# A nanobody against a Rikenellaceae thioredoxin

The target is thioredoxin from Rikenellaceae: MNNFKQTISRTTPTLVDFYATWCGPCRTMHPILDRLAETLGSRVTILRYDIDDPQNAELVAEHSVRSVPTLVLYRAGRVAWRGSGVVSADHLADIIARIEKER

The starting nanobody, numbered sequentially rather than by an antibody scheme: EVQLVESGGGLVQPGGSLRLSCVGSGRTFRTNPTGWYRQAPGQEPEFLARILPDGSTTYADSVKGRFTISRDLAKSTVYLQMDYLKPEDTAVYYCNAFIDRTLHFAWGQGTQVTVSS

Folding the sequences together gives this model.
């Protein structure tokens, strides 16, 4: 994915959400991510990928997605953090703030 | 732990049909979304079909109209009926279940389907 690789290479953190439409915890996570985007604005880019969409099959395999939701935080082309399950907006904001201070 | 066993694969002529079975333990299919996937050598796994606990189903565009997912809860079995098979349907077919408690998938061992040209 050319757009994916360009986005995750930026110094602005990118939070990647691997989800499924039939996954209850994923549906809980989506408004949390919306609130995070509202709070942080341009400080974070949020990408969301449906694991059952055939267009995403390569990305899902490359990230070894074995659970949903799976959240991956990138900066400058490197994975800075990875988690699964529901994570609070405050917790994600703290992680992003820590990553913003790292070189 | 959840255990899934696929069966029903084999060799079939183009245009033929096969019915795959996925036998699960206990109440697996009553409470967990269950899906079928396939993987050909050198390719990424491909989603085919899913059945939810409420009985609703979804299909990938590539198989819609040819494949049908169904279940028999009394037999703890989920099925994939595959009609009008083509050589490009040749793959190992897997069932899985999404386990809410762990947020992980449980996978079967796979069953080989070969459609001879």
């Amino acid at each position: 994915m050319n757009n994916f690789k360009q986005t995750i290479s930026r110094t602005t953190p990118t939070l990647v959400d691997f989800y499924a439409t039939w996954c209850g915890p994923c549906r809980t996570m989506h408004p949390i991510l919306d609130r995070l985007a509202e709070t942080l604005g341009s400080r974070v880019t949020i990408l969301r990928y449906d694991i059952d969409d055939p267009q995403n099959a390569e990305l899902v395999a490359e990230h070894s997605v074995r659970s949903v939701p799976t959240l991956v935080l990138y900066r400058a082309g490197r994975v800075a953090w990875r988690g699964s399950g529901v994570v609070s907006a405050d917790h994600l904001a703290d992680i992003i703030a820590r990553i913003e201070k790292e070189r | 732990e959840v255990q899934l066993v696929e069966s029903g694969g084999g060799l079939v002529q183009p245009g033929g049909s096969l019915r795959l079975s996925c036998v699960g333990s206990g109440r697996t299919f009553r409470t967990n979304p269950t899906g079928w996937y396939r993987q050909a050598p050198g390719q990424e796994p491909e989603f085919l079909a899913r059945i939810l606990p409420d009985g609703s189903t979804t299909y990938a565009d590539s198989v819609k109209g040819r494949f049908t997912i169904s279940r028999d809860l009394a037999k703890s079995t989920v099925y994939l009926q595959m009609d009008y098979l083509k050589p490009e349907d040749t793959a190992v077919y897997y069932c899985n279940a999404f386990i809410d408690r762990t947020l992980h998938f449980a996978w079967g061992q796979g069953t080989q389907v070969t459609v001879s040209s």

All structures and binding changes here come from a computational model that assesses predicted interfaces, and none is measured.

## Around the target's Trp22 and Val68

Trial 1 makes two swaps in the binder's CDR3 loop, Phe98Asp+Leu103Val. As a variant of the template (the best design so far, here the starting one), this is predicted to be a far weaker binder. In the template, Phe98 rests against the target's Trp22 and Val68, while Leu103 touches the target's Pro25 and makes a backbone-to-backbone hydrogen bond with Val68. The variant cannot be placed reliably, so its contacts are unknown. A carboxylate probably suits these nonpolar neighbours poorly, though the shorter valine may also contribute.

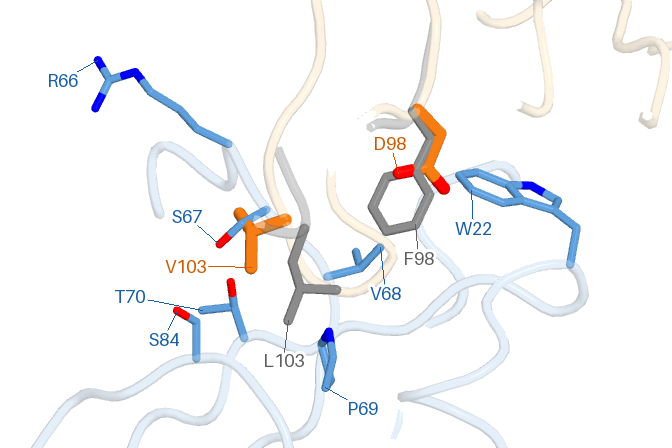
Phe98Asp+Leu103Val overlaid on the template's pose, with old side chains gray, new ones orange and target residues, including Trp22 and Val68, blue. In every panel, a dashed line is a polar contact in that particular model; the text follows the consensus of the predictions, so the two can differ.

Trial 2 is Leu52Trp+Phe98Leu. In the presence of these swaps, modelled binding appears greatly diminished. The binder's Leu52, in CDR2, and Phe98 both lie against the target's Trp22, and no dependable complex emerges once they change. Added bulk on one side of the indole and a lost ring on another are both plausible causes.

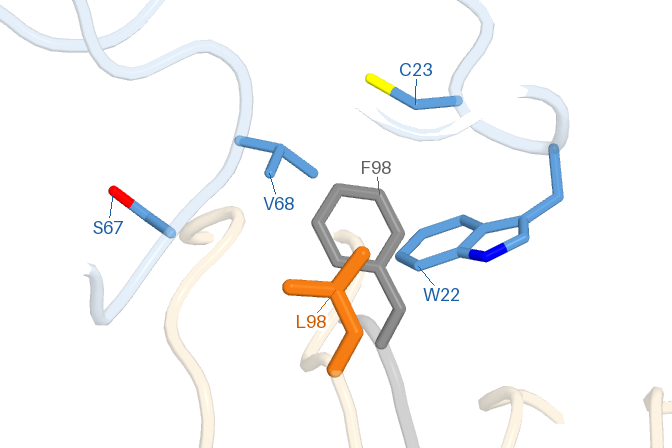
Phe98Leu near the target's Trp22, Cys23 and Val68.

Trial 3 is Phe98Tyr alone. This variant is expected to show stronger binding than the template. Tyrosine keeps the ring's contacts with the target's Trp22 and Val68 and adds a hydrogen bond to the Val68 backbone, while the binder's Phe105 gains contact with the target's Ser67. The likely lesson is that a nonpolar site can reward a hydroxyl when a backbone partner is within reach. This variant becomes the template.

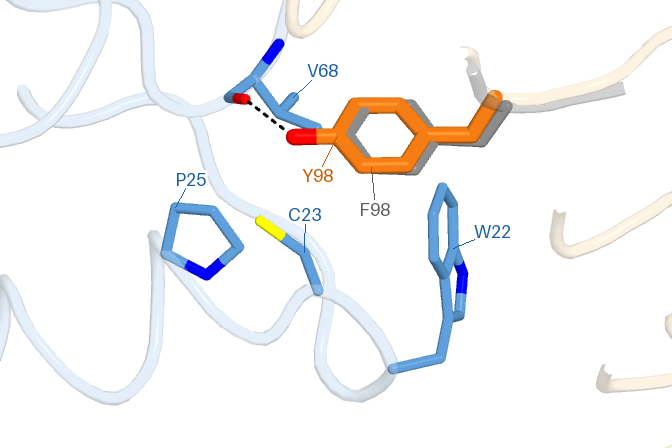
Phe98Tyr beside the target's Trp22 and Val68.

## CDR1 and CDR2 at the target's Trp22 and Asp52

Trial 4 is Pro33Gly+Arg50Thr. Computed for this pair: much weaker binding to the target. The binder's Pro33 (CDR1) and Arg50 (CDR2) both contact the target's Trp22, and Arg50 forms a salt bridge with the target's Asp52. The variant's placement is uncertain, but glycine offers no side chain, and threonine has neither arginine's reach nor its charge.

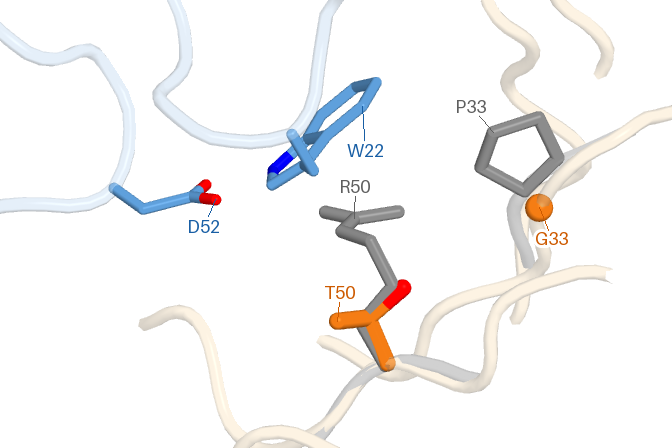
Pro33Gly+Arg50Thr overlaid on the template's pose, near the target's Trp22 and Asp52.

## CDR3 along the target's Pro25, Arg66 and Ser67

Trial 5 is Asp100Tyr+Leu103Phe. Given these swaps, predicted binding rises sharply. The binder's Asp100 only grazes the target's Pro25, whereas Tyr100 sits against it. Phe103 retains leucine's contact with Pro25 and the backbone bond to Val68, and also reaches the target's Gly85. Flat rings often fit well against proline and the exposed backbone at glycine, which may explain the gain, although neither swap can claim it alone. Both enter the template.

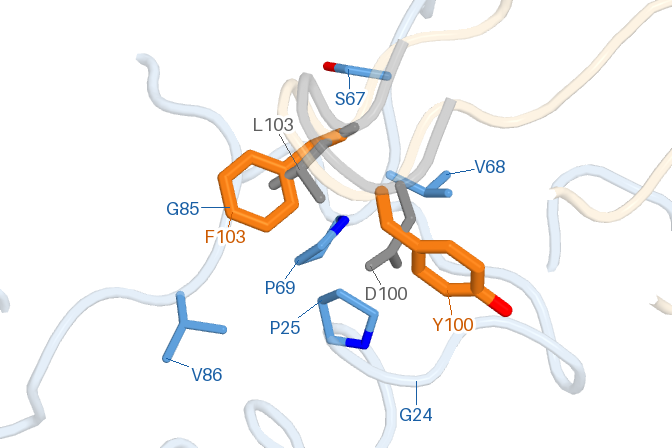
Asp100Tyr+Leu103Phe near the target's Pro25, Val68 and Gly85.

Trial 6 is Tyr98Phe+Phe103Asn. As a variant of the template, it is a far weaker binder in the prediction. The swaps remove the hydroxyl that bonds to the target's Val68 and the ring that covers its Pro25 and Gly85. With no trustworthy model of the complex, the two losses cannot be weighed.

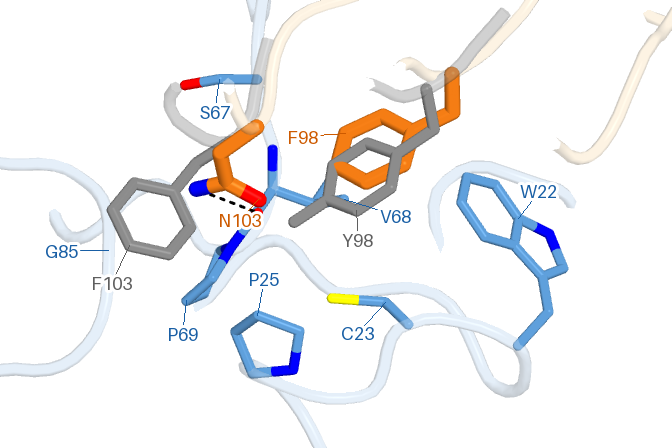
Tyr98Phe+Phe103Asn near the target's Trp22, Pro25, Val68 and Gly85.

Trial 7 is His104Glu+Phe105Trp. With these swaps present, computed binding appears much reduced. The binder's His104 lies along the target's Arg66 and Ser67. Phe105 nestles among the target's Trp22, Ile51, Ser67 and Val68, and its backbone bonds to that of Arg66. The variant finds no convincing position; perhaps tryptophan overfills that space, or glutamate replaces the histidine ring poorly.

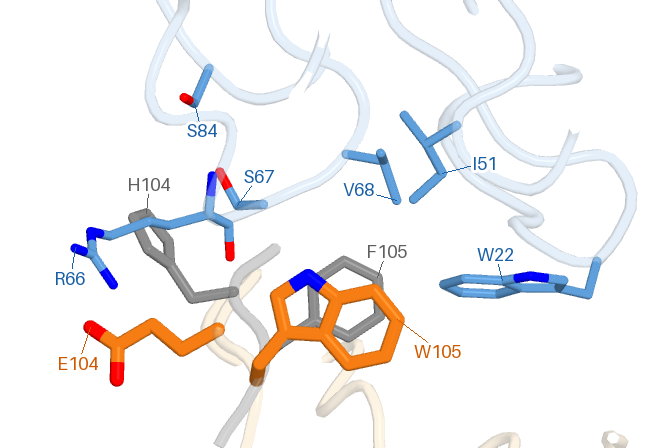
His104Glu+Phe105Trp near the target's Trp22, Ile51, Arg66 and Ser67.

Trial 8 is Phe103Leu+His104Phe. This variant is expected to bind about on par with the template. Leu103 keeps the target's Pro25 and the Val68 backbone bond but lets go of Gly85. Phe104 takes over histidine's contacts with the target's Arg66 and Ser67, and the binder's Leu52 regains contact with Trp22. The swaps may each be neutral or may offset one another. The template is unchanged.

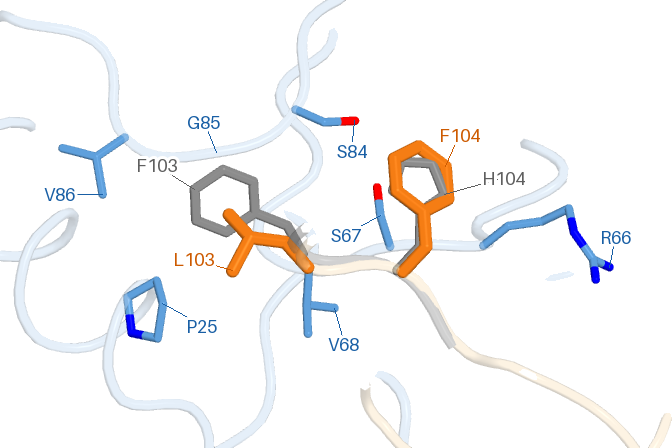
Phe103Leu+His104Phe near the target's Pro25, Arg66, Ser67 and Gly85.

Trial 9 is Tyr100Glu+His104Tyr. Computed for these swaps: tighter binding to the target. Glu100 still meets the target's Pro25, so that contact does not require a ring. Tyr104 lies along the target's Arg66 and Ser67 as histidine does, and the binder's Leu52 again touches Trp22. A larger ring may suit the long arginine side chain, but such similar contacts do not really explain the gain. Both swaps are carried forward into the template.

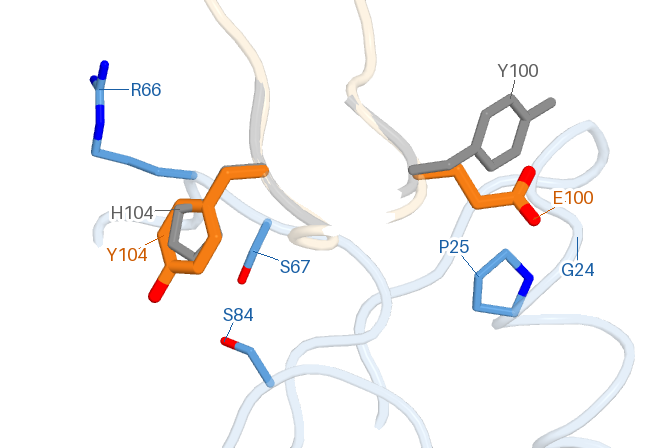
Tyr100Glu+His104Tyr near the target's Pro25, Arg66 and Ser67.

## The CDR3 rings on either side of the target's Val68

Trial 10 is Tyr98Phe alone. Given this swap, modelled binding drops. Phenylalanine still contacts the target's Trp22 and Val68, and even adds Cys23, but the hydrogen bond to the Val68 backbone is gone. This mirrors trial 3 and supports the inference that the hydroxyl is worth more than the extra contact.

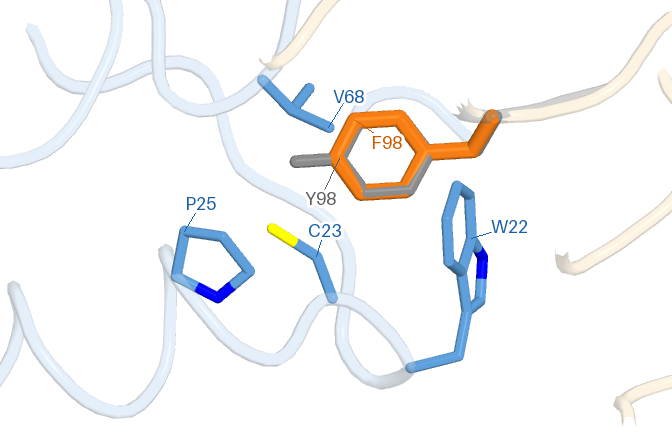
Tyr98Phe beside the target's Trp22, Cys23 and Val68.

Trial 11 is Tyr98Ile+Phe103Trp. As a variant of the template, this is predicted to be a much weaker binder. Ile98 keeps only the target's Trp22, losing both the packing and the hydrogen bond at Val68. Trp103 holds its backbone bond and touches the target's Trp22, Cys23, Pro25 and Val68, but leaves Gly85.

Other contacts go too: the binder's Glu100 parts from Pro25, and in its framework Tyr37 loses a hydrogen bond to the target's Asp52 while Glu44 leaves the target's Ala57. The indole seems to lean toward space that tyrosine vacates, without making up for the wider losses.

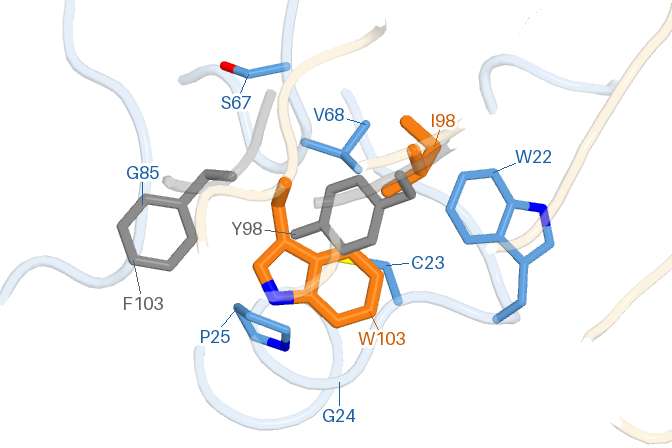
Tyr98Ile+Phe103Trp near the target's Trp22, Cys23, Pro25 and Val68.

Trial 12 is Phe103Asn+Tyr104Glu. In the presence of this pair, predicted binding appears greatly diminished. Asn103 preserves the backbone bond to the target's Val68 but loses Pro25 and Gly85, and Glu104 scarcely reaches the target's Arg66 and Ser67. The backbone bond apparently cannot compensate for lost side-chain packing. Notice also that placing an acid near an arginine does not guarantee a salt bridge.

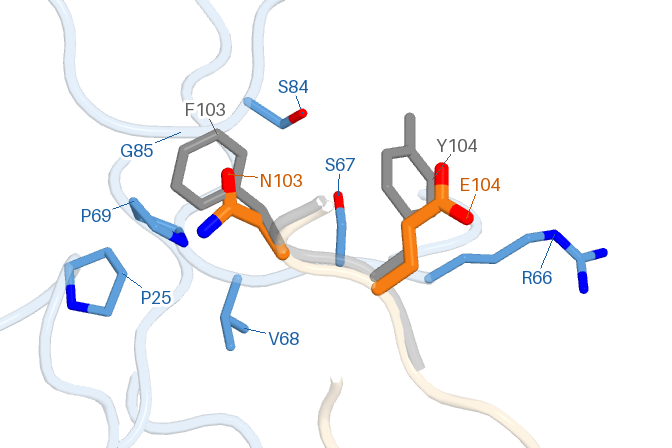
Phe103Asn+Tyr104Glu near the target's Pro25, Arg66, Ser67 and Gly85.

## The target's Asp52 and the CDR3 strand

Trial 13 is Arg50His+Phe103Met. This variant is expected to show far weaker binding than the template. His50 stays against the target's Trp22 and hydrogen-bonds to it, but the salt bridge to the target's Asp52 disappears. Met103 keeps all of phenylalanine's partners. The missing bridge is the visible loss, though flexible methionine may also fit less well than a rigid ring.

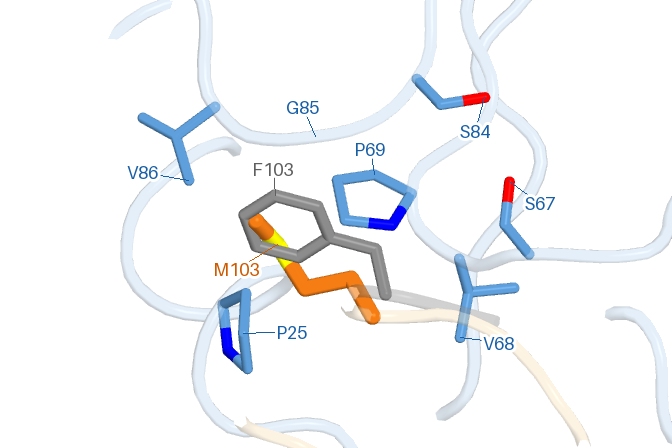
Phe103Met near the target's Pro25, Val68 and Gly85.

Trial 14 is Phe103Asn+Tyr104Arg. Computed for this pair: much weaker binding. As in trial 12, Asn103 retains only the backbone bond to the target's Val68, and Arg104 only brushes the target's Arg66 and Ser67. With either charge at 104 the picture is similar, which points to lost packing more than to the sign of the charge.

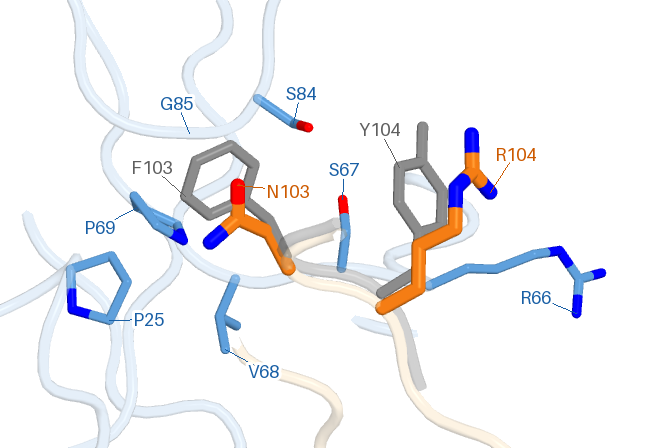
Phe103Asn+Tyr104Arg near the target's Pro25, Arg66, Ser67 and Val68.

Trial 15 is Arg50His+Tyr104Arg. Given these swaps, predicted binding drops. His50 touches the target's Trp22 without bridging to Asp52, and Arg104 again makes little contact. The binder's Phe105 loses the target's Ser67 and its backbone bond to Arg66, and Glu44 leaves the target's Glu58. In exchange, the binder's Tyr37 settles against the target's Asp52, and Tyr98 reaches Pro25.

Each swap appears in trial 13 or 14, where the predicted decline is steeper and Phe103 is also replaced. The comparison suggests, without isolating it, that the ring at 103 matters.

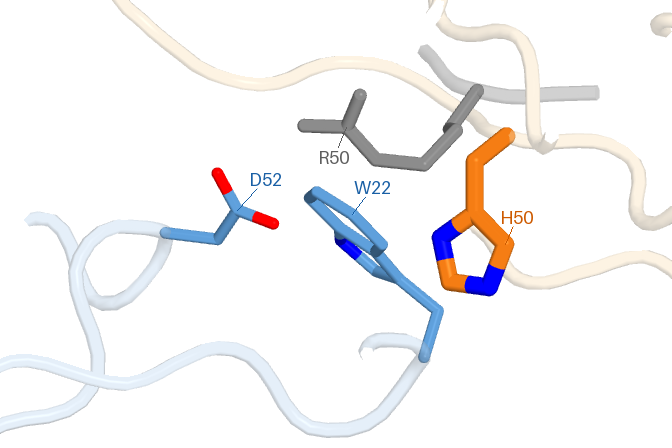
Arg50His near the target's Trp22 and Asp52.

## CDR3 between the target's Trp22 and Val68

Trial 16 is Tyr98Trp+Phe105Asp. As a variant of the template, it is computed to be a far weaker binder. The binder's Tyr98 and Phe105 both contact the target's Trp22 and Val68, and the variant cannot be positioned with any certainty. Tryptophan lacks tyrosine's hydroxyl, and aspartate would bring a charge into the nonpolar space beside the target's Ile51.

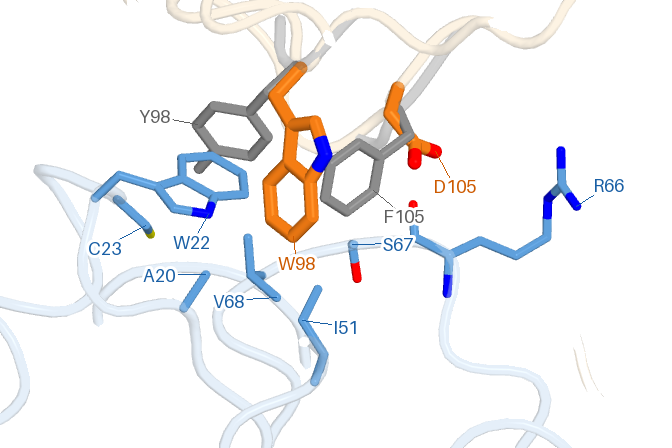
Tyr98Trp+Phe105Asp overlaid on the template's pose, near the target's Trp22, Ile51 and Val68.

Trial 17 is Tyr98Arg+Phe105Thr. With these swaps present, modelled binding appears severely diminished. No reliable arrangement emerges for this variant either. A long charged side chain and a small polar one probably cannot cover the target's Trp22 and Val68 as two rings do.

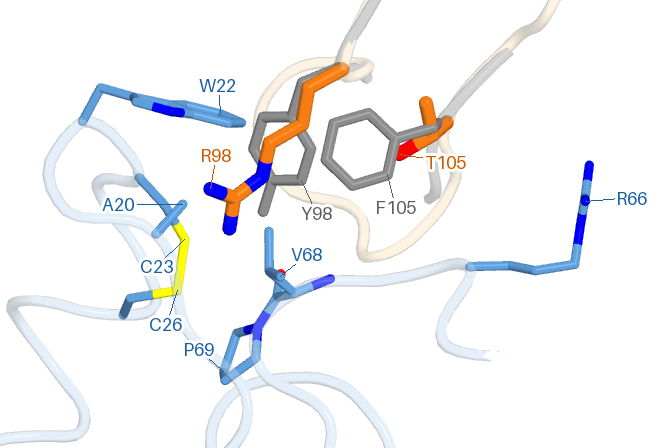
Tyr98Arg+Phe105Thr overlaid on the template's pose, near the target's Trp22, Arg66 and Val68.

Trial 18 is Tyr98Val+Phe103Gln. This variant is expected to bind much more weakly than the template. Its contacts cannot be read with confidence. Valine's side chain cannot supply the hydrogen bond to the target's Val68, and glutamine puts an amide where a ring covers the target's Pro25 and Gly85.

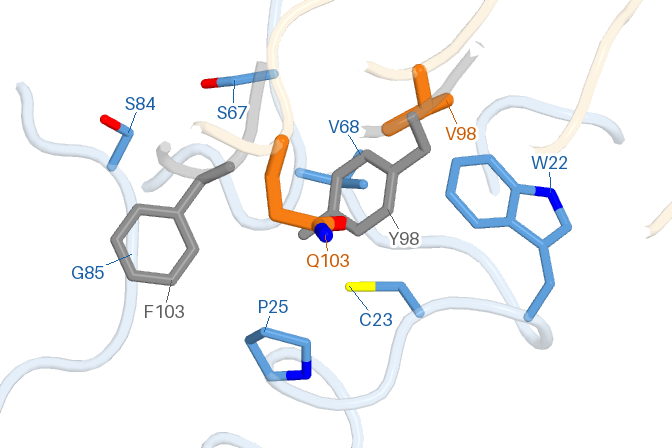
Tyr98Val+Phe103Gln near the target's Trp22, Pro25, Val68 and Gly85.

## The whole interface

The best design overall is the template from trial 9, which differs from the start by Phe98Tyr+Asp100Glu+Leu103Phe+His104Tyr. It is predicted to bind far better than the starting nanobody, with a confidently modelled interface.

Its sequence is: EVQLVESGGGLVQPGGSLRLSCVGSGRTFRTNPTGWYRQAPGQEPEFLARILPDGSTTYADSVKGRFTISRDLAKSTVYLQMDYLKPEDTAVYYCNAYIERTFYFAWGQGTQVTVSS

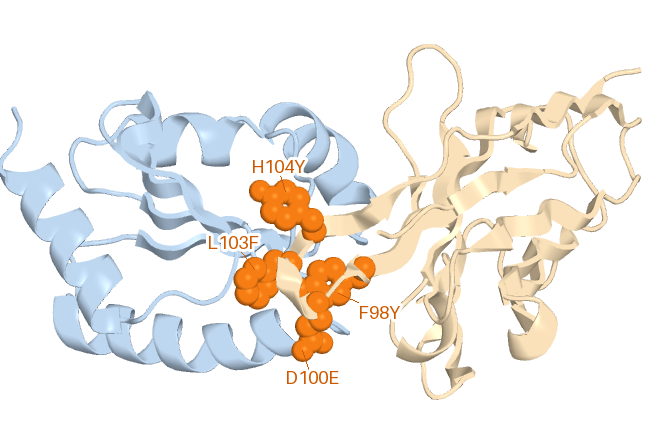
The final complex, with the target pale blue, the binder pale orange and side chains that differ from the start as orange spheres.

The predictions favor a binder that surrounds the target's Trp22, using Pro33, Arg50, Leu52, Tyr98 and Phe105, and pairs its CDR3 backbone with the target's Arg66 and Val68. The clearest preference, tested by single swaps in both directions, is tyrosine at binder position 98, where the ring packs and the hydroxyl reaches the Val68 backbone.

The other preferences rest on paired swaps. The predictions favor phenylalanine at 105, and arginine at 50 to bridge to the target's Asp52. Position 103 needs a nonpolar side chain over the target's Pro25, preferably phenylalanine, although leucine holds level when paired with Phe104. Position 104 suits a ring along the target's Arg66 and Ser67, with tyrosine in the best design. Position 100 accepts either tyrosine or glutamate against Pro25.

The predictions argue against non-aromatic residues at 98 or 105, amides at 103, charges at 104 and giving up the salt bridge from 50. Bulk is no substitute for fit: every variant that introduces tryptophan, at 52, 98, 103 or 105, is predicted to bind far more weakly, though always alongside a second swap.